Researcher: The target is a Mu transposase domain-containing protein from Bacillaceae, possibly a single domain of it: MGTVKPLFPTSRWESREVSKDCFISYLGNKYSVPFRFASQRVKIRVTLEQELEIYDELECIAQHPLISEKAKMSMKAEHFEGIHSAKKRAEAKES

The starting nanobody, numbered sequentially along its chain, is: QVQLQESGGGLVQAGGSLRLSCKASGITVSNYATTWYRQAPGKERELVALITNAGNTVTVDSVKGRFTISRDNVQNTVYLEMNNLKPEDTAVYYCNAFNFDTRENYWGQGTQVTVSS

Predicted complex (target, then binder):
Amino acid sequence: MGTVKPLFPTSRWESREVSKDCFISYLGNKYSVPFRFASQRVKIRVTLEQELEIYDELECIAQHPLISEKAKMSMKAEHFEGIHSAKKRAEAKES
Amino acid sequence: QVQLQESGGGLVQAGGSLRLSCKASGITVSNYATTWYRQAPGKERELVALITNAGNTVTVDSVKGRFTISRDNVQNTVYLEMNNLKPEDTAVYYCNAFNFDTRENYWGQGTQVTVSS
């Protein structure tokens, strides 16, 4: 299972499915994605600065420093905002 | 019957410390992601810190270096250790338990933290 390194990183896009617990996997590590993208397909690339960028179409929805180890997890607290505060329709009426 | 009970809040002077506890019953807390939220008067509830079921933690930038989330699986309790408290930390603090697989979502009733200047 050799690693295919891009010669020109700006042209190396890959697709990933976001898990229902809001992570994508890349090179043996997991990276959080905003919860609204759970179970959706996203695009990823690694920049020259060794950042993993995650895109929905043309919009960058997450950035993480690329993890050089294995079996690690990068989490951003903002990706989980709203998942716990999503309320039942008790607040559905306009105030 | 699932219950999350927060405790440890109170009145403290700026620069002081408090440790909040969230004791769970009716669930095994290590099967859930546990989050501390806070809500100040007139503001929306905001996430403060999260610990995953695997024990990985994250805190928001505004409390980084001052707040630490931890879990004691034997006591079925999640903690928020708060140091160097500031008046802007004044809020009701809530714990939440969330299971990503089942989407179960449980809230405590909250504990008041008041930091006087």

Modeller: All the structures and binding effects we discuss are computed predictions, not measurements.

Researcher: How does E104→G, in the binder's CDR3, affect the thermodynamic favourability of binding?

Modeller: It is predicted to stay about the same. Neither glutamate nor glycine keeps a steady contact with the target, so the charge seems dispensable. The starting design remains the current lead.

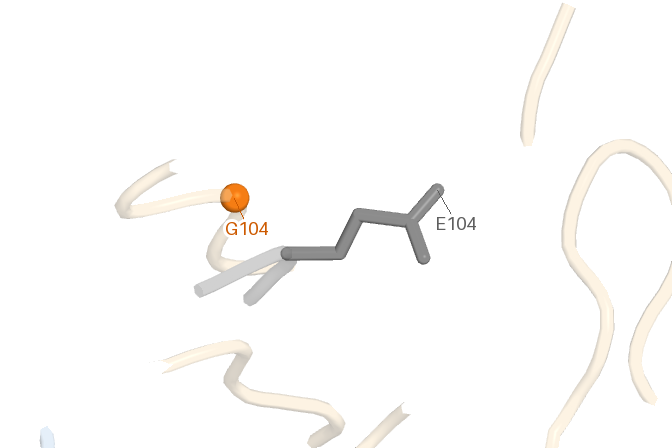
E104→G, with no target residue near enough to draw; close-ups show old side chains in gray, new ones in orange and target residues in blue. Dashes in these pictures mark polar contacts in a single prediction; the description keeps to bonds found in a majority of the models.

Researcher: What is the expected binding outcome of T35→N in CDR1 with F100→Q in CDR3?

Modeller: Probably greatly diminished binding, and the mutant cannot be placed reliably. The binder's T35 has no stable contact, but its F100 rests against target D21, F80 and I83. Polar glutamine plausibly suits that largely greasy patch poorly, though either swap could be responsible.

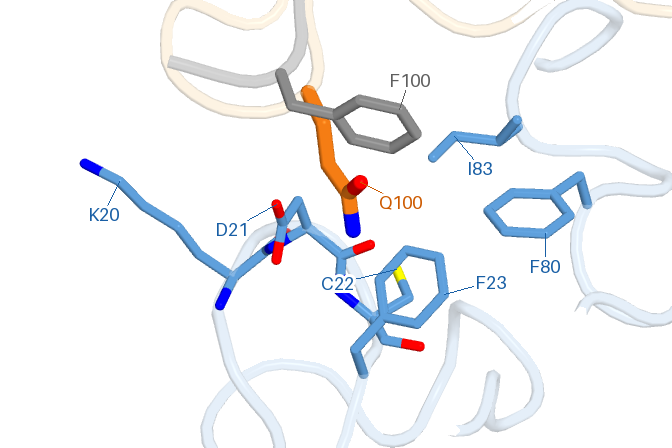
F100→Q, laid onto the earlier pose, near target D21, F80 and I83.

Researcher: Does V58→P in CDR2, together with F100→Y, compromise recognition of the target?

Modeller: No, predicted recognition is about unchanged, so the lead stays. The pose shifts, and position 58 moves from target A77 to M73 and M75. The tyrosine keeps target D21 and I83, leaves F80 and reaches K20 and C22. The gains and losses may simply balance.

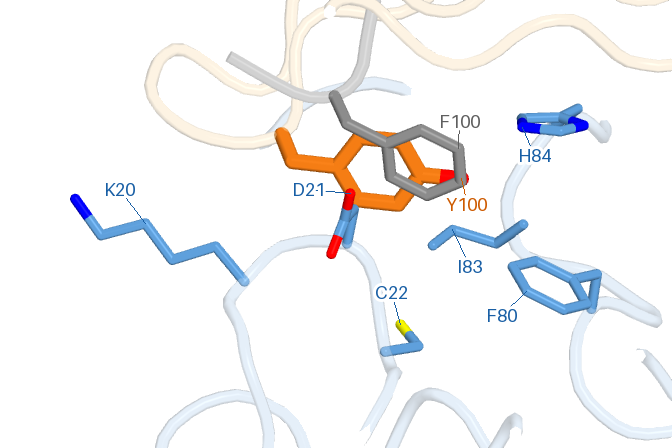
F100→Y among target K20, D21, C22, F80 and I83.

Researcher: Is binding more or less favourable when F100→Y comes with N105→D in CDR3?

Modeller: Less favourable, by prediction, and no dependable pose emerges. The binder's N105 only grazes target I83 and H84. Since tyrosine was tolerated in the previous mutant, suspicion falls on the new negative charge, although the proline there may have compensated for it.

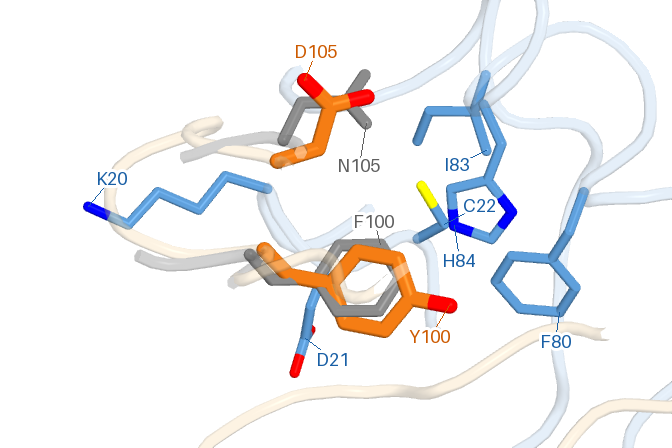
F100→Y and N105→D, laid onto the earlier pose, near target D21, F80, I83 and H84.

Researcher: What should we expect from L50→V in CDR2 with N105→G?

Modeller: Probably much improved binding, and this becomes the current lead. Valine keeps leucine's contact with target F80, while glycine leaves I83 and H84 to brush A90. In a shifted pose, binder T52 meets target D21, N53 hydrogen-bonds to it and N56 reaches M75, though F100 loses D21. Smaller side chains may let the binder seat better, but this mutant cannot divide the credit.

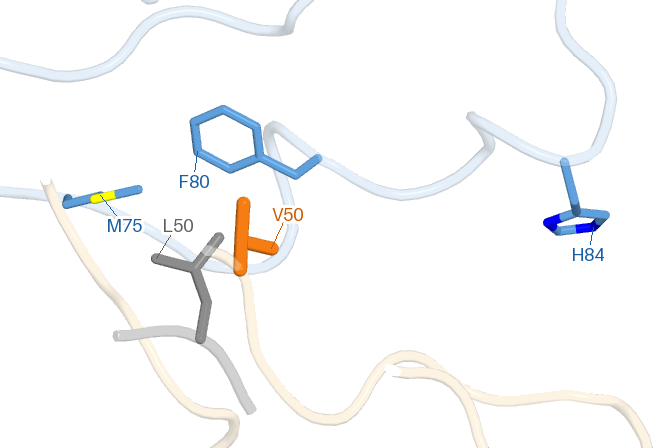
L50→V near target M75, F80 and H84.

Researcher: Does N53→S in CDR2 compromise recognition?

Modeller: No, predicted recognition improves, and serine joins the lead. It gives up asparagine's hydrogen bond to target D21 and only skims that residue, while binder F100 regains its D21 contact. Perhaps the ring's fit matters more than that bond.

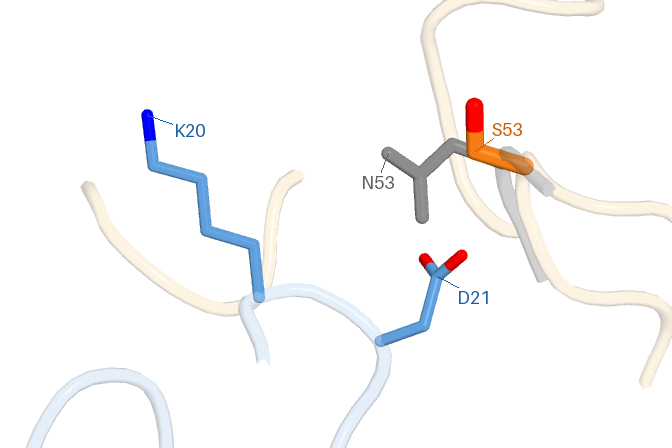
N53→S beside target K20 and D21.

Researcher: What do V29→F in CDR1 and F98→I in CDR3 do to the favourability of binding?

Modeller: It goes up in the prediction, and both swaps carry forward. Position 29 has no steady contact either way. Isoleucine 98 keeps target I83 but lets go of F35. The binder's framework Y37 gains hydrogen bonds to the backbone of target F80 and G82, and V50 reaches M75, while N56 loses F23 and M75. Trimming the ring may bring the framework closer, though F29 could contribute indirectly.

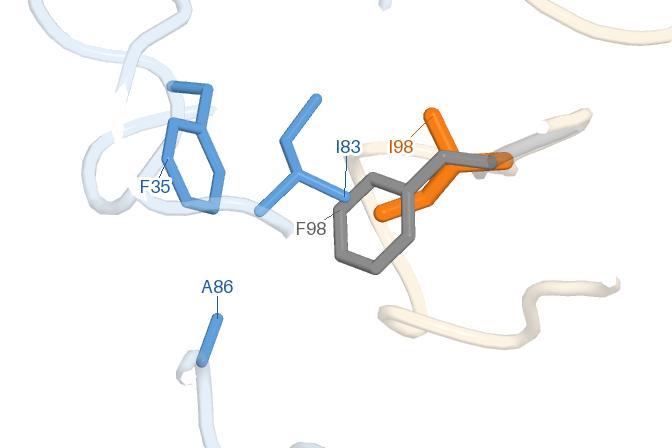
F98→I near target F35, I83 and A86.

Researcher: What is the expected outcome of S53→A with T102→R in CDR3?

Modeller: Probably much weaker binding, so the lead holds. In the lead, serine 53 now bonds through its backbone to target D21, which alanine hardly reaches. Threonine 102 grazes target K88, whereas arginine finds no steady partner. Binder R103 also loses target F35 and K87, and Y37 its bond to the I83 backbone. Extra positive charge near those lysines may be unwelcome, but the swaps are not separated.

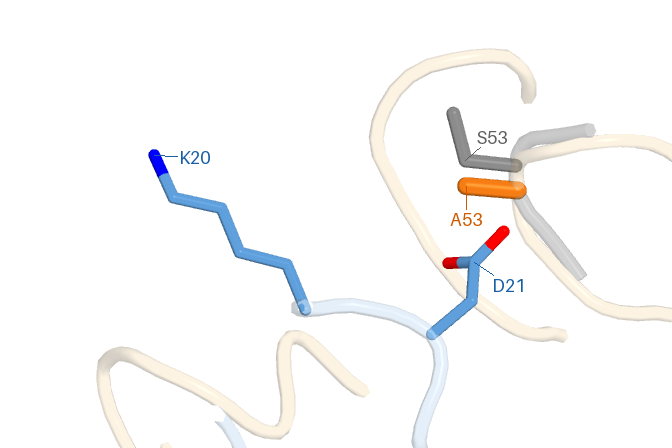
S53→A beside target K20 and D21.

Researcher: Does F100→L alone compromise recognition?

Modeller: Yes, it is predicted to suffer, and phenylalanine stays. The ring spans target C22, F35, F80 and I83, of which leucine retains only I83. Binder Y37 loses its bonds to the target backbone at F80, G82 and I83. Despite new hydrogen bonds from Y37 to target H84 and S53 to D21, being greasy is apparently not enough without the ring's shape.

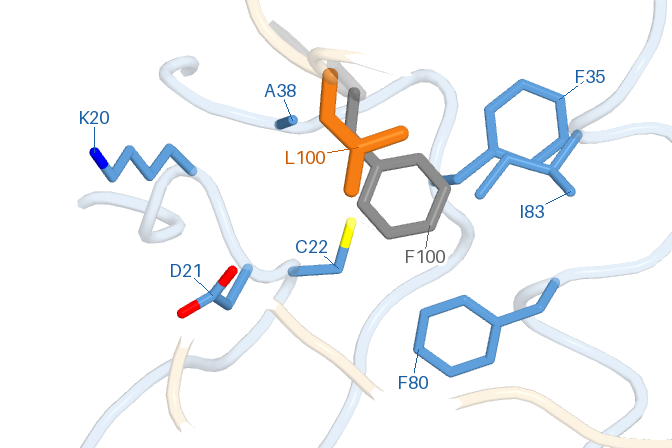
F100→L among target C22, F35, F80 and I83.

Researcher: How do S53→H and E104→G together affect favourability?

Modeller: The computed favourability rises, making this the current lead. Histidine preserves the backbone bond to target D21 and lies against both K20 and D21, while binder D101 gains target A38 and S39. Glycine 104 still has no steady contact and was neutral earlier, so histidine is the likelier contributor.

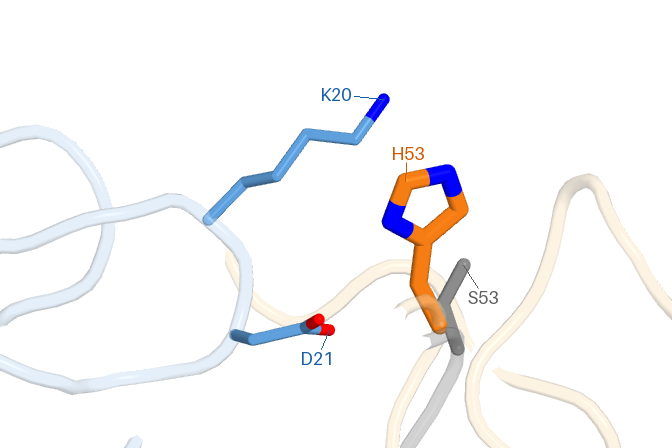
S53→H beside target K20 and D21.

Researcher: What is the expected outcome of restoring leucine with V50→L?

Modeller: Probably far weaker binding, so valine stays. Leucine keeps target M75 and F80 and adds F23, and binder L47 and V58 gain the target's M75 and M73, respectively. But binder Y37 loses target H84 and its bonds to the G82 and I83 backbone. The longer side chain seems to prop the framework away, which suggests valine mattered in the earlier paired swap.

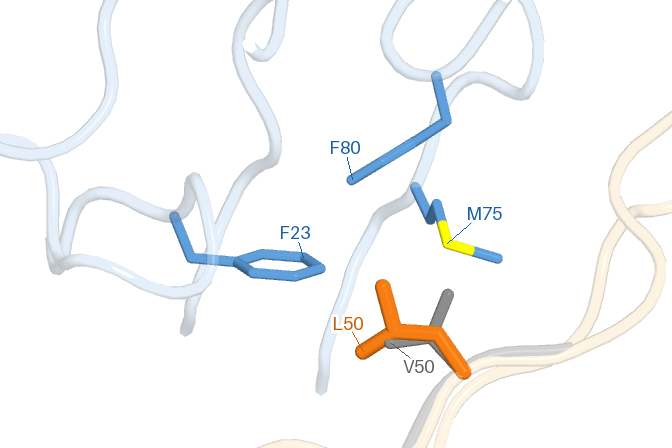
V50→L, with the old binder laid onto the new pose, near target F23, M75 and F80.

Researcher: Is recognition compromised by H53→A with R103→Y in CDR3?

Modeller: Yes, the prediction is poorer, and neither is kept. Alanine retains the backbone bond to target D21 but loses histidine's side-chain contacts. Arginine 103 hydrogen-bonds to the backbone of target R36, albeit near the like-charged R89; tyrosine instead lies along F35 and A86 to K88. Binder F100 loses target D21, and D101 loses its packing against A38 and S39. Either swap might loosen CDR3.

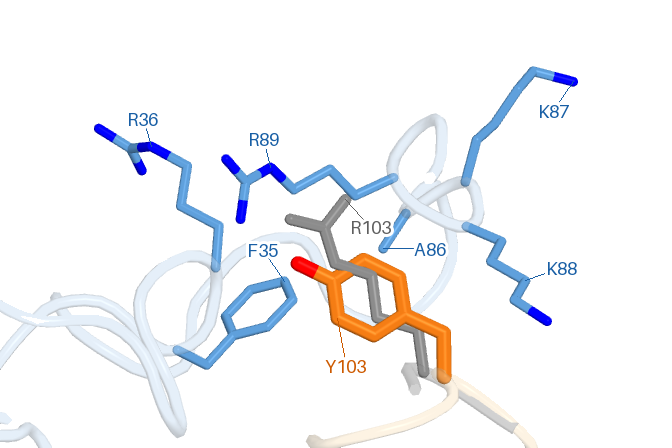
R103→Y near target F35, R36, A86, K87, K88 and R89.

Researcher: What happens to favourability with D101→W in CDR3?

Modeller: It is predicted to fall, so aspartate remains. Both residues touch target A38 and S39, but tryptophan loses the hydrogen bond to S39 and the backbone bond to R89. Binder W107 also slips off target I83. This spot appears to value a small hydrogen-bonding group over bulk.

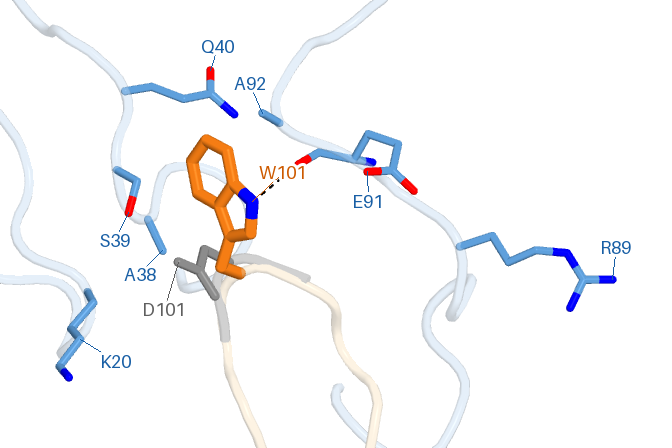
D101→W near target A38, S39 and R89.

Researcher: What binding outcome is expected for N56→D in CDR2?

Modeller: Probably greatly diminished binding, leaving the lead as it is. Aspartate keeps asparagine's contact with target M73 and forms a salt bridge with K30. However, the pose moves: binder T52 gains target F23, while Y37 loses H84 and its bonds to the G82 and I83 backbone. The new attraction may pull the binder out of a better seat.

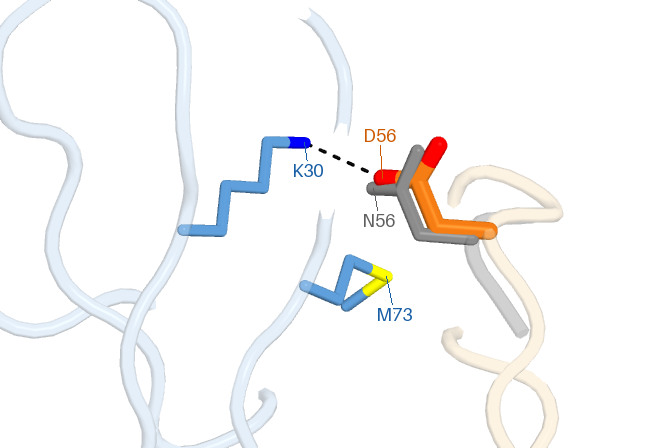
N56→D, with the old binder laid onto the new pose, near target K30 and M73.

Researcher: Do F100→K and D101→T together compromise recognition?

Modeller: Yes, severely in the prediction, and both are dropped. Lysine leaves the ring's site for target R36 and A38, bonding to the A38 backbone, while threonine holds none of aspartate's contacts. The binder shifts, and its Y37 loses the bonds to target F80 and I83. Both swaps remove interactions that seem useful, so both may contribute.

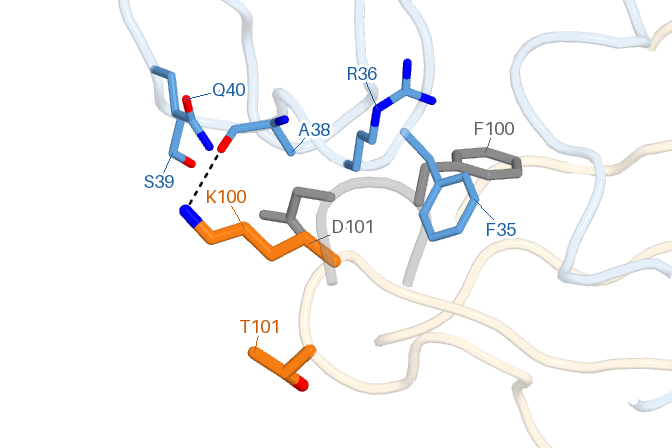
F100→K and D101→T, with the old binder laid onto the new pose, near target R36, A38 and S39.

Researcher: How does F100→D affect favourability?

Modeller: It drops sharply in the prediction, with no trustworthy pose, so the lead is unchanged. The ring covers target D21, C22, F35, F80 and I83. Aspartate would probably leave that surface unfilled and bring a negative charge close to the target's D21.

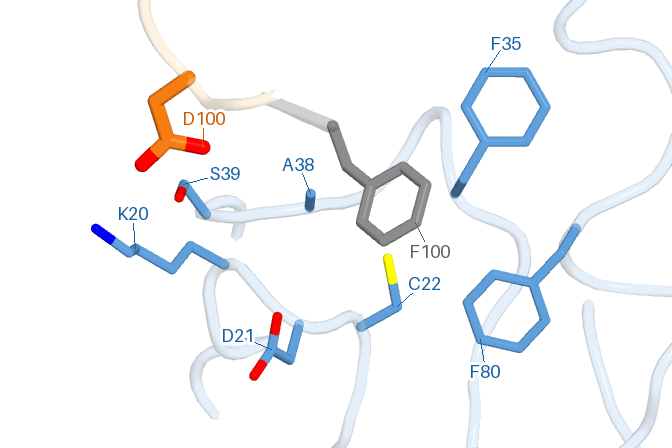
F100→D, laid onto the earlier pose, near target D21, C22, F35 and F80.

Researcher: What is the expected outcome of H53→R with F100→W?

Modeller: Probably much diminished binding, so neither carries forward. Arginine makes a salt bridge with target D21 but loses K20 and the backbone bond. Tryptophan keeps target F35, yet leaves D21, C22, F80 and I83 for K20, A38 and S39. The pose changes, and binder Y37 loses its bonds to target F80 and I83. The larger ring may not fit, though arginine could share the blame.

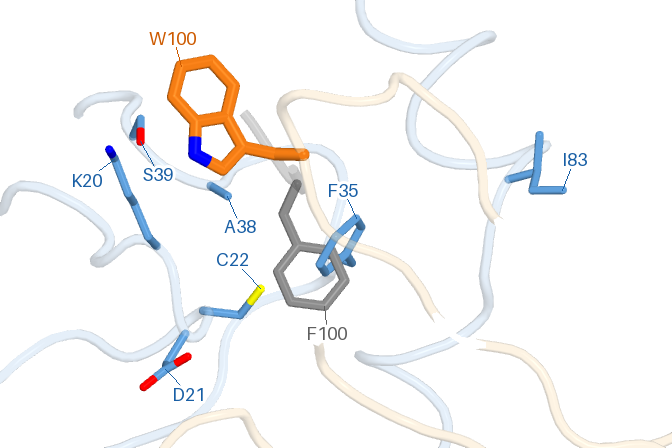
F100→W among target K20, F35, A38, S39 and I83.

Researcher: Does Y32→F in CDR1 with T52→D in CDR2 compromise recognition?

Modeller: Yes, predicted recognition is far poorer, without a credible pose, and the lead stands. Binder T52 sits against target D21, so aspartate would pair like charges. Binder Y32 has no lasting target contact, but losing its hydroxyl could matter too.

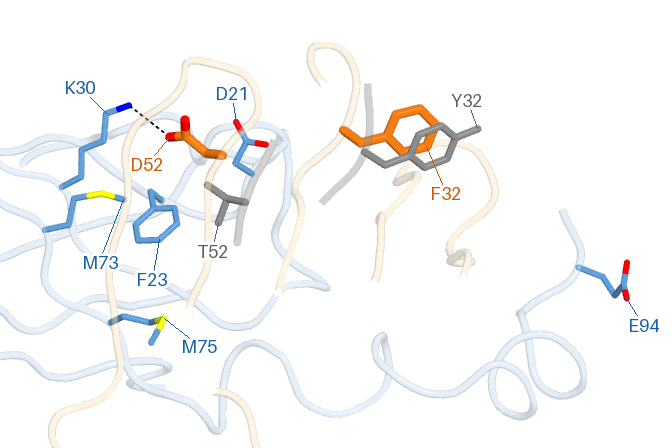
T52→D and Y32→F near target D21, F23, K30, M73 and M75.

Researcher: What does Y32→V alone do to favourability?

Modeller: It is computed to fall steeply, so tyrosine stays. Neither residue holds the target steadily, so direct contacts don't explain this. Binder T52 gains a hydrogen bond to target D21, but Y37 and R45 lose target H84, and Y37 its bond to the I83 backbone. Tyrosine may support the binder's own loops.

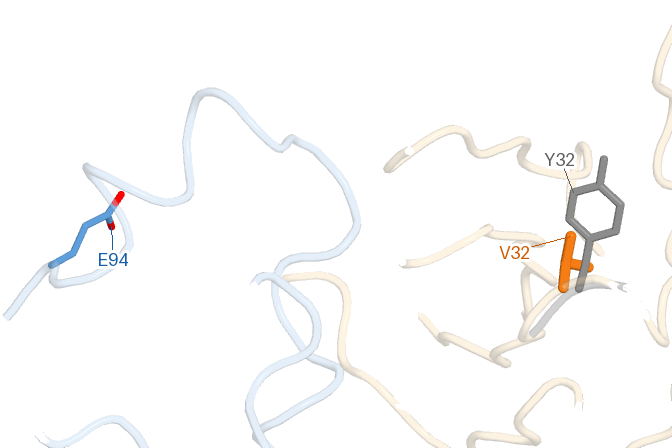
Y32→V with target E94 nearby.

Researcher: Which design is best overall?

Modeller: The lead carrying V29→F, L50→V, N53→H, F98→I, E104→G and N105→G. It is predicted to bind far better than the start, with a confidently modelled interface: QVQLQESGGGLVQAGGSLRLSCKASGITFSNYATTWYRQAPGKERELVAVITHAGNTVTVDSVKGRFTISRDNVQNTVYLEMNNLKPEDTAVYYCNAINFDTRGGYWGQGTQVTVSS

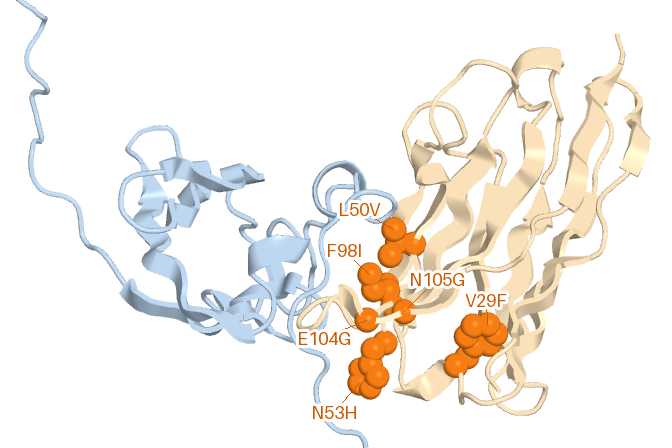
The final complex, with the target pale blue, the binder pale orange and side chains that differ from the start as orange spheres.

Researcher: What does this target want from a binder?

Modeller: The predictions favor a close framework fit along target F80 to H84. Binder Y37 hydrogen-bonds to that backbone, with R45, L47 and W107 alongside. A compact valine at 50, against target M75 and F80, seems to permit this fit, as may isoleucine at 98 against I83.

In CDR3, they favor phenylalanine at 100 across target C22, F35, F80 and I83, with tyrosine tolerated in only one pairing. Aspartate at 101 bonds to target S39, and arginine at 103 to the R36 backbone. In CDR2, they favor uncharged threonine at 52 and histidine at 53 beside target D21, and asparagine at 56 against M73.

They argue against leucine at 50 or 100, charge at 100, tryptophan at 101, aspartate at 56 and valine at 32. A new salt bridge or extra packing is a poor trade in these predictions when binder Y37 loses its hold on the target's backbone.